# A Nanobody Against a DUF7716 Domain-Containing Protein

The nanobody covered a largely acidic surface of its target, a DUF7716 domain-containing protein. Helical segments presented aspartates and glutamates around a phenylalanine and an arginine, and neighboring strands and loops completed the site.

Target sequence: MKTIKGFDGLLVIYKELEDAMGFFVDPDFKNEINCINDATYYLSETRDEDFDMEEMEDEYKTWLDYQTFRAIIDNKLEHHPNATRDELLEAVVYYLEEDDFLD

Starting nanobody: EVQLVESGGGLVQPGGSLTLSCAASGSTSRIHMMAWYRQAPGKKRELVAGIGIGGDTDYMDSVKGRFTISRDNAKNSVYLQMNSLRAEDTAVYYCAAKQYLRYGKSKIYWGQGTLVTVSS

The two are predicted to dock like this:
Amino acid sequence: MKTIKGFDGLLVIYKELEDAMGFFVDPDFKNEINCINDATYYLSETRDEDFDMEEMEDEYKTWLDYQTFRAIIDNKLEHHPNATRDELLEAVVYYLEEDDFLD
Amino acid sequence: EVQLVESGGGLVQPGGSLTLSCAASGSTSRIHMMAWYRQAPGKKRELVAGIGIGGDTDYMDSVKGRFTISRDNAKNSVYLQMNSLRAEDTAVYYCAAKQYLRYGKSKIYWGQGTLVTVSS
């Protein structure tokens, strides 16, 4: 398990990890811009760890899997190579609300 | 809702082989991870093998080289080929799947299990 601080921390690692399964957040987390921006993210690094963390509902709430998060950011940068941090955050929020990519 | 149904368990002699199958049915979109777990009486449930939607696999050390996990994404099915079976492989084998839902939610589904007995 890795611990990542804030959305800026997610952007540092979003395409750099080979042994990454899924992101989890604290149980009181909300899918809102301020929460996403400031949250602590917990990354499962093995399949067994990911299943165990999913069952620990008192400590972890499932967020996005690693490959989906990477795909959201990659899609936005493919369409807008100079997208700002705030525009990348918008793409993540859009996916969480609309279940689709924001180009 | 996803239902997992295992099949292929049974009684086999040491050194024998079995193929376990697990079919997912219902609303099966976004099943990103599937796995086989096992639990022997009085022991903790343990991951035997896992497979991701992209085909990445992982195995517990004691089954490497003997067991092979595979997946048919079109059928939402996972398989476990078990070769060179040993007495310590005796357990109830459970299929598991993790589905990512809308709005950042997820769910794990478990099958009812299929018994594998390795005995002379």

Numbering runs sequentially along each chain, without an antibody scheme. Initially, the binder's CDR2 paired with target Arg47, while its framework, CDR1 and CDR3 surrounded target Phe51. CDR1 and CDR3 also reached target Asp65 and Asp99. All structures and changes in binding came from computation, not measurement. Each mutant was built on and compared with the baseline, the best design up to that point.

## Around target Arg47, Phe51 and Asp65

Asp58Asn, in CDR2, was a probable impairment to binding. The aspartate had formed a salt bridge with target Arg47, and the mutant could not be placed reliably on the target. Asparagine is similar in size but neutral, which suggested that the charge mattered. Asp58 stayed.

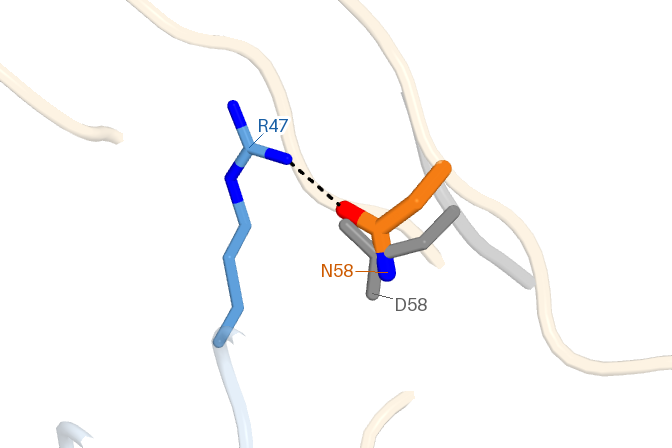
Asp58Asn beside target Arg47, with the old side chain in gray, the new one in orange and the target in blue. Throughout, dashed lines are the polar contacts of just the one model drawn; the text goes by what most predictions agree on, which may be fewer bonds.

When Ile108Val was introduced in CDR3, the predicted complex was tighter, and this mutant became the baseline. Valine, one carbon smaller, lay against target Phe51 and Glu54 just as isoleucine had, while binder Met33 gained contact with target Arg47. The smaller branched side chain may have fitted more comfortably, though its own contacts did not explain the gain.

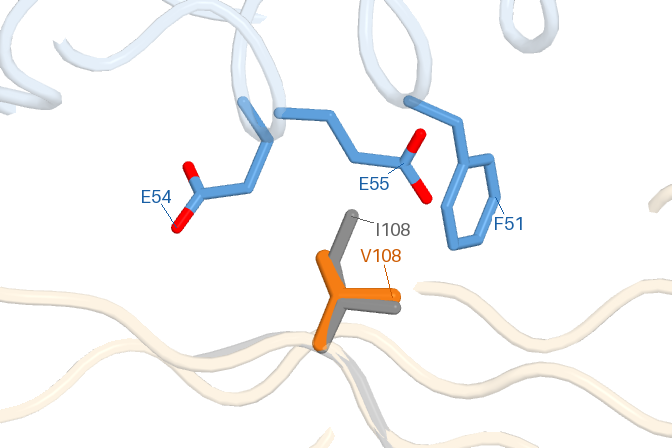
Ile108Val with target Phe51, Glu54 and Glu55.

The computed binding call for His32Tyr, in CDR1, was a large loss. Histidine had hydrogen-bonded to target Asp65, and no dependable arrangement emerged with tyrosine. The longer ring may have been unable to meet that carboxylate without crowding it. The edit was dropped.

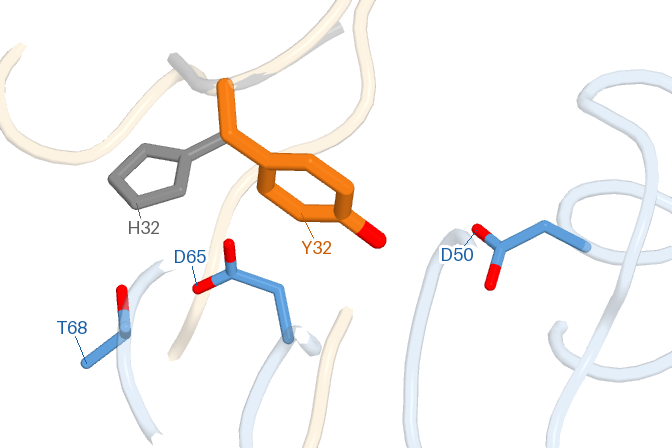
His32Tyr laid onto the baseline pose, near target Asp50, Asp65 and Thr68.

Arg30Gln in CDR1, together with Gly50Tyr in CDR2, was a probable severe impairment. Arg30 had made a hydrogen bond to target Tyr95 and a salt bridge with target Asp99, while Gly50 had only grazed target Arg47. The mutant's placement was uncertain, and either lost charge or added bulk could have been responsible. Neither edit was kept.

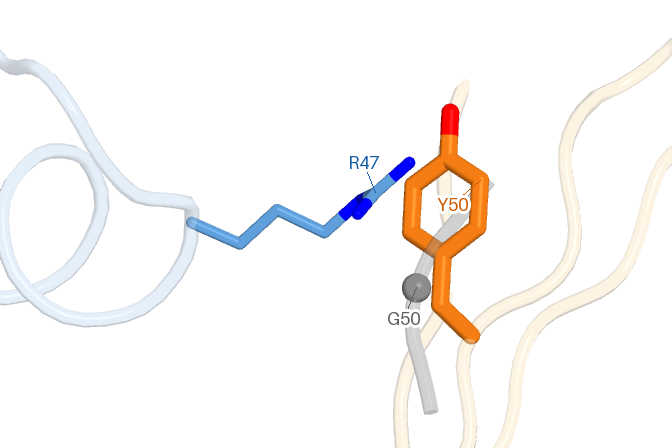
Gly50Tyr beside target Arg47.

## The middle of CDR3

With Tyr103Pro introduced, the modelled complex was far tighter, and the baseline took up the edit. Tyrosine had rested on target Glu97 and made a backbone hydrogen bond to target Asn31. Proline instead settled against target Tyr95, Leu96 and Asp99. Its compact, nonpolar ring suited the first two and may also have stiffened the loop. The gain came even though binder Met33 and Arg102 gave up some packing.

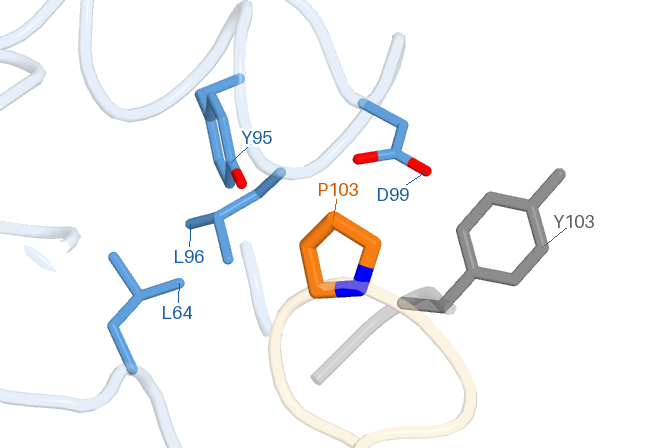
Tyr103Pro with target Leu64, Tyr95, Leu96 and Asp99, the old binder laid onto the new pose.

The predicted binding call for Pro103Ala was a heavy loss. Alanine restored the backbone hydrogen bond to target Asn31 but lost proline's packing, and binder Trp110 parted from target Glu55. Removing tyrosine's bulk therefore seemed insufficient to explain proline's advantage. Pro103 remained.

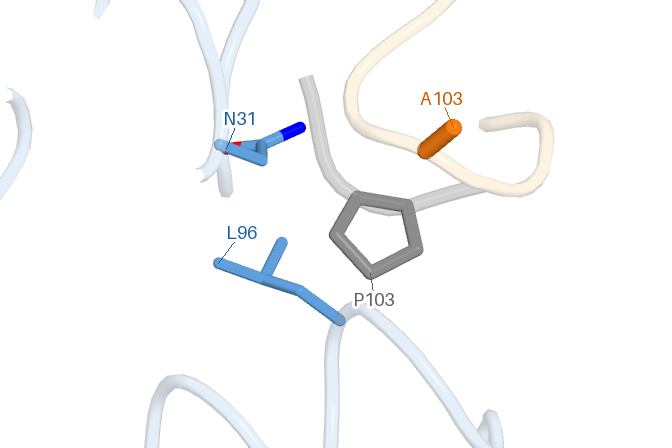
Pro103Ala with target Asn31 and Leu96, the old binder laid onto the new pose.

## The face opposite target Arg47 and Phe51

Asp58Tyr in CDR2, combined with Ala97Met in CDR3, was a probable major impairment and was set aside. Tyrosine removed the charge that had paired with target Arg47, while methionine enlarged a residue that had scarcely reached target Phe51. No trustworthy complex was obtained. The result agreed with Asp58Asn, but the two edits' effects could not be separated.

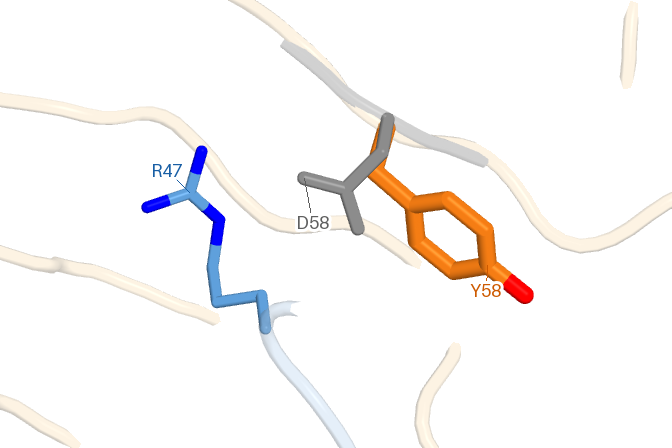
Asp58Tyr laid onto the baseline pose beside target Arg47.

When Ala35Val was introduced in CDR1, the complex was predicted to be tighter, making this the new baseline. Alanine had touched target Phe51, and valine reached both that ring and target Arg47. A little more nonpolar volume plausibly filled spare room. Elsewhere, binder Arg45 gained a salt bridge with target Asp52, although binder Trp110 lost its contacts with target Glu55.

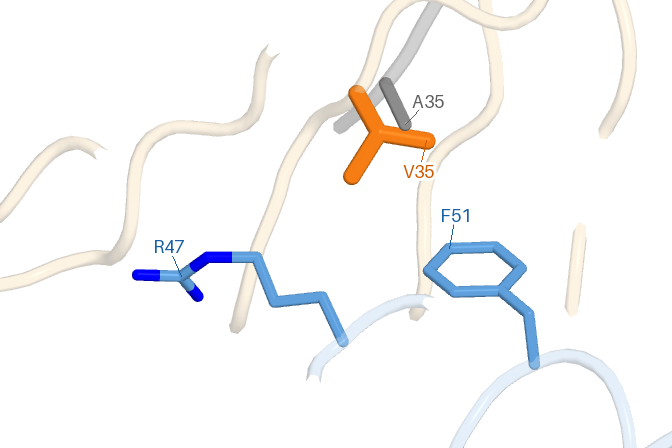
Ala35Val with target Arg47 and Phe51.

## CDR3 and CDR1 around target Asp50 and Glu54

The computed binding call for Gly104Asp with Ser106Ala, both in CDR3, was a gain, and both were carried forward. Glycine had only skimmed the surface, whereas aspartate hydrogen-bonded to target Asn31 and lay against target Trp63 and Leu96. Alanine surrendered serine's hydrogen bonds to target Glu54 and Thr62, and binder Pro103 lost contact with target Leu96. The new contacts may have outweighed these losses, but neither edit was tested alone.

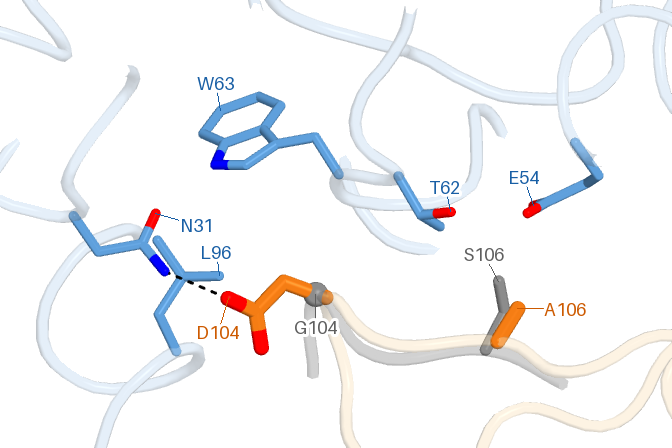
Gly104Asp and Ser106Ala with target Asn31, Glu54, Thr62, Trp63 and Leu96.

Met33Tyr, in CDR1, was a probable wash. Tyrosine kept methionine's packing against target Arg47, Asp50 and Phe51, reached target Met21, and hydrogen-bonded to Asp50 and the Phe51 backbone. However, binder Val35, Tyr37 and Asp56 all lost contacts, so the larger ring may have gained its hold at their expense. The baseline kept methionine.

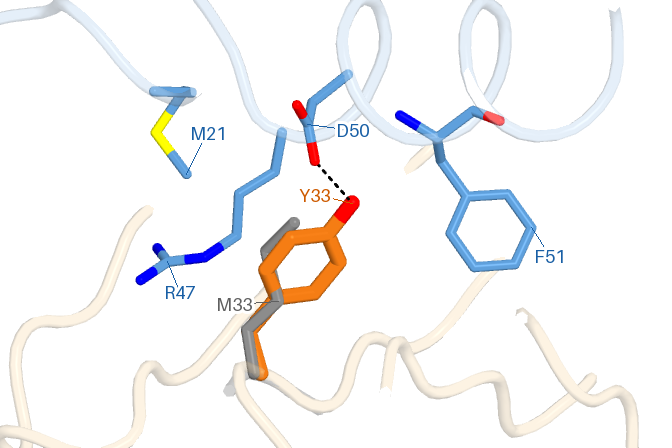
Met33Tyr with target Met21, Arg47, Asp50 and Phe51.

When Lys98Arg was introduced in CDR3, the predicted complex was far weaker. Lysine had formed salt bridges with target Asp50 and Glu54, and the arginine mutant found no convincing orientation. Because the charge was unchanged, the longer side chain and its broad, flat tip were the likely difficulty. Lys98 was retained.

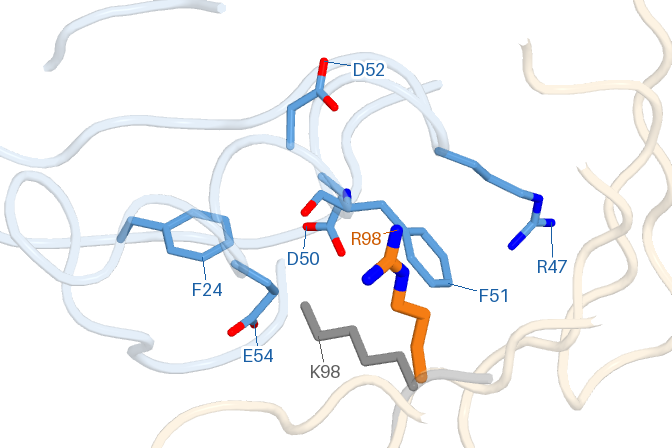
Lys98Arg laid onto the baseline pose among target Phe24, Arg47, Asp50, Phe51, Asp52 and Glu54.

The predicted binding call for Lys98Arg with Pro103Phe, both in CDR3, was a large loss, and the baseline stood. The mutant replaced both the bridging lysine and the proline lying against target Tyr95 and Asp99, and its geometry was unresolved. Since Lys98Arg alone had fared very poorly, little could be inferred about phenylalanine.

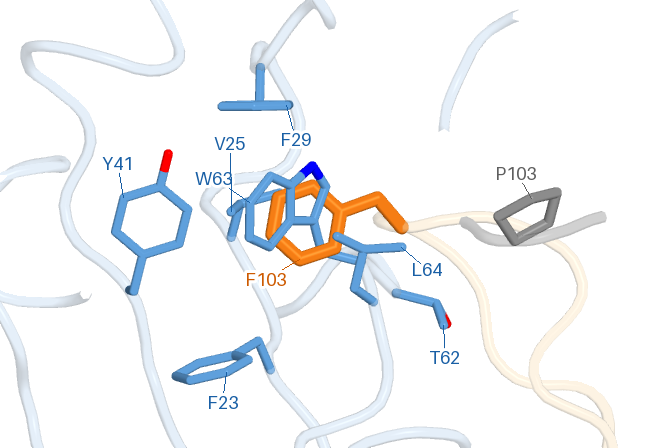
Pro103Phe laid onto the baseline pose near target Phe23, Val25, Phe29, Tyr41, Thr62, Trp63 and Leu64.

## The base of CDR3

Ala96Leu was a probable steep impairment and was not kept. The binder's alanine had sat directly against target Phe51, and with leucine the complex could not be modelled with confidence. Both side chains are nonpolar, so lack of room was the simplest interpretation.

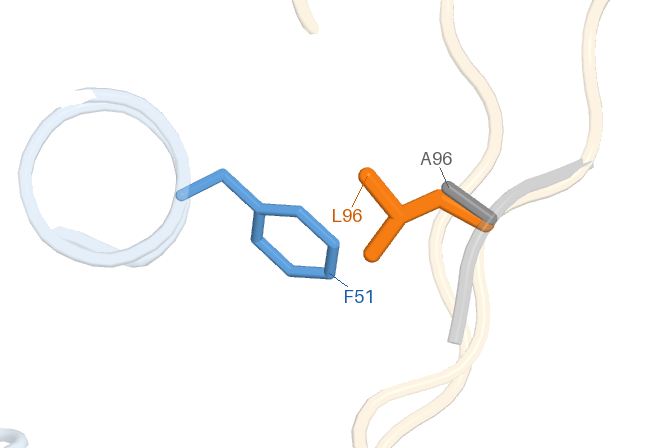
Ala96Leu laid onto the baseline pose beside target Phe51.

With Lys105Arg and Val108Gln introduced together, the computed complex was much weaker, and both were discarded. Lys105 had merely brushed target Thr62, whereas Val108 had nestled against target Phe51 and Glu54. Polar glutamine may have suited the aromatic ring poorly, but without a reliable structure or separate mutants the cause remained open.

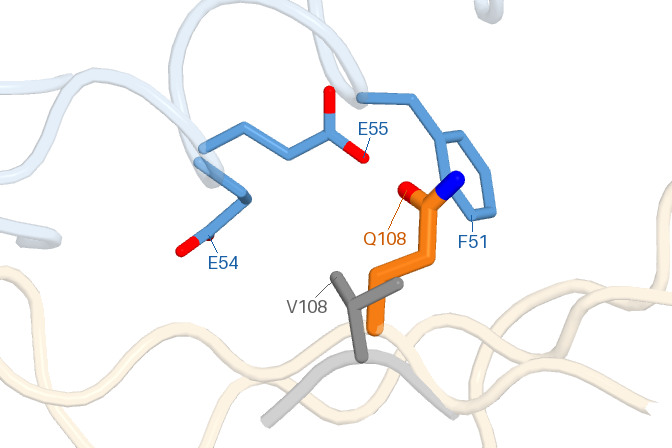
Val108Gln laid onto the baseline pose with target Phe51, Glu54 and Glu55.

## Beside target Asp99 and Arg47

The modelled binding call for Pro103Arg, in CDR3, was a large loss, so proline stayed. Arginine touched target Tyr95 and Asp99 as proline had, without forming a salt bridge, and binder Met33 lost contact with target Asp50. These small changes hardly explained the outcome. Together with the tyrosine and alanine results, it suggested that proline's constraint on the backbone mattered.

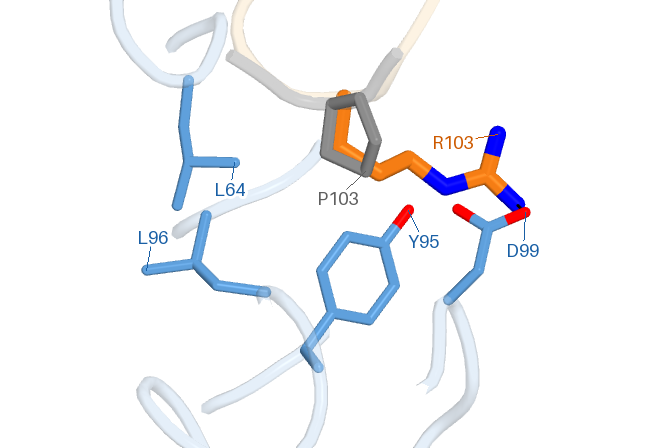
Pro103Arg with target Leu64, Tyr95, Leu96 and Asp99.

Asp58Trp, in CDR2, was a probable severe impairment and was rejected. Tryptophan lay against target Arg47 but could not preserve the salt bridge, and binder His32, Met33 and Tyr37 lost packing. Aromatic contact apparently could not replace the negative charge, which every substitution tried here had removed.

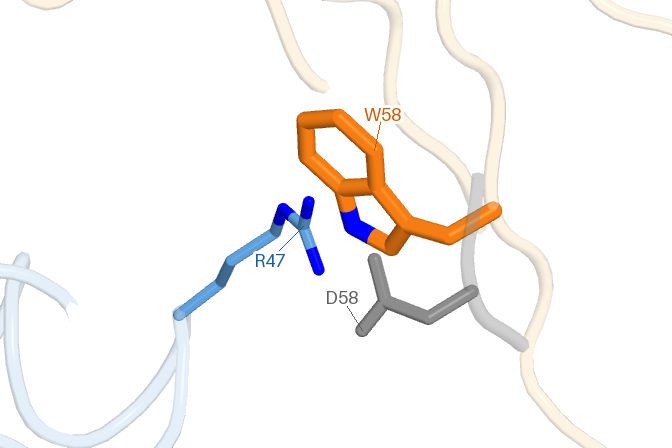
Asp58Trp beside target Arg47.

## The whole interface

The best design carried Ala35Val, Tyr103Pro, Gly104Asp, Ser106Ala and Ile108Val. It had a confidently modelled interface and was predicted to bind far better than the starting nanobody.

Its sequence: EVQLVESGGGLVQPGGSLTLSCAASGSTSRIHMMVWYRQAPGKKRELVAGIGIGGDTDYMDSVKGRFTISRDNAKNSVYLQMNSLRAEDTAVYYCAAKQYLRPDKAKVYWGQGTLVTVSS

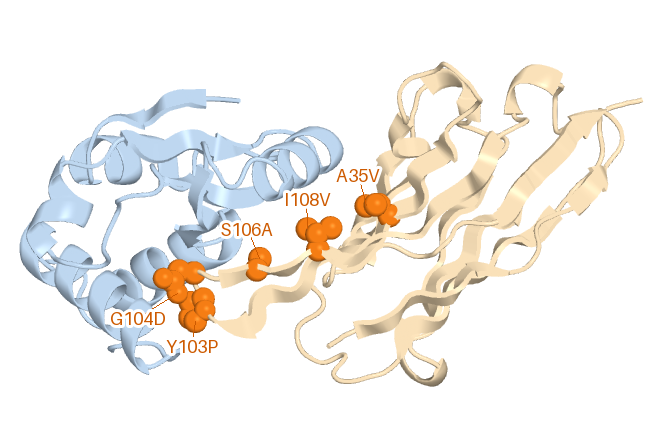
The final complex, with the target in pale blue, the binder in pale orange and side chains that differ from the start as orange spheres.

The predictions favored compact nonpolar side chains around target Phe51: valine at binder positions 35 and 108 and alanine at 96, alongside framework Tyr37. Position 33 accepted methionine or tyrosine about equally.

Around this core, they favored matched polar partners, with binder Asp58 facing target Arg47, binder Lys98 bridging target Asp50 and Glu54, and binder His32 beside target Asp65. Binder Arg30, Arg45 and Asp56 supplied further salt bridges that were never tested individually. In CDR3, proline was preferred at 103, against target Tyr95 and Asp99, and Asp104 with Ala106 was favored as a pair.

The changes to avoid, by these predictions, were removing the charge at binder position 58, enlarging His32 or Ala96, exchanging Lys98 even for arginine, and replacing Pro103. This surface appeared to reward complementary charge and close fit more than extra contacts from larger side chains.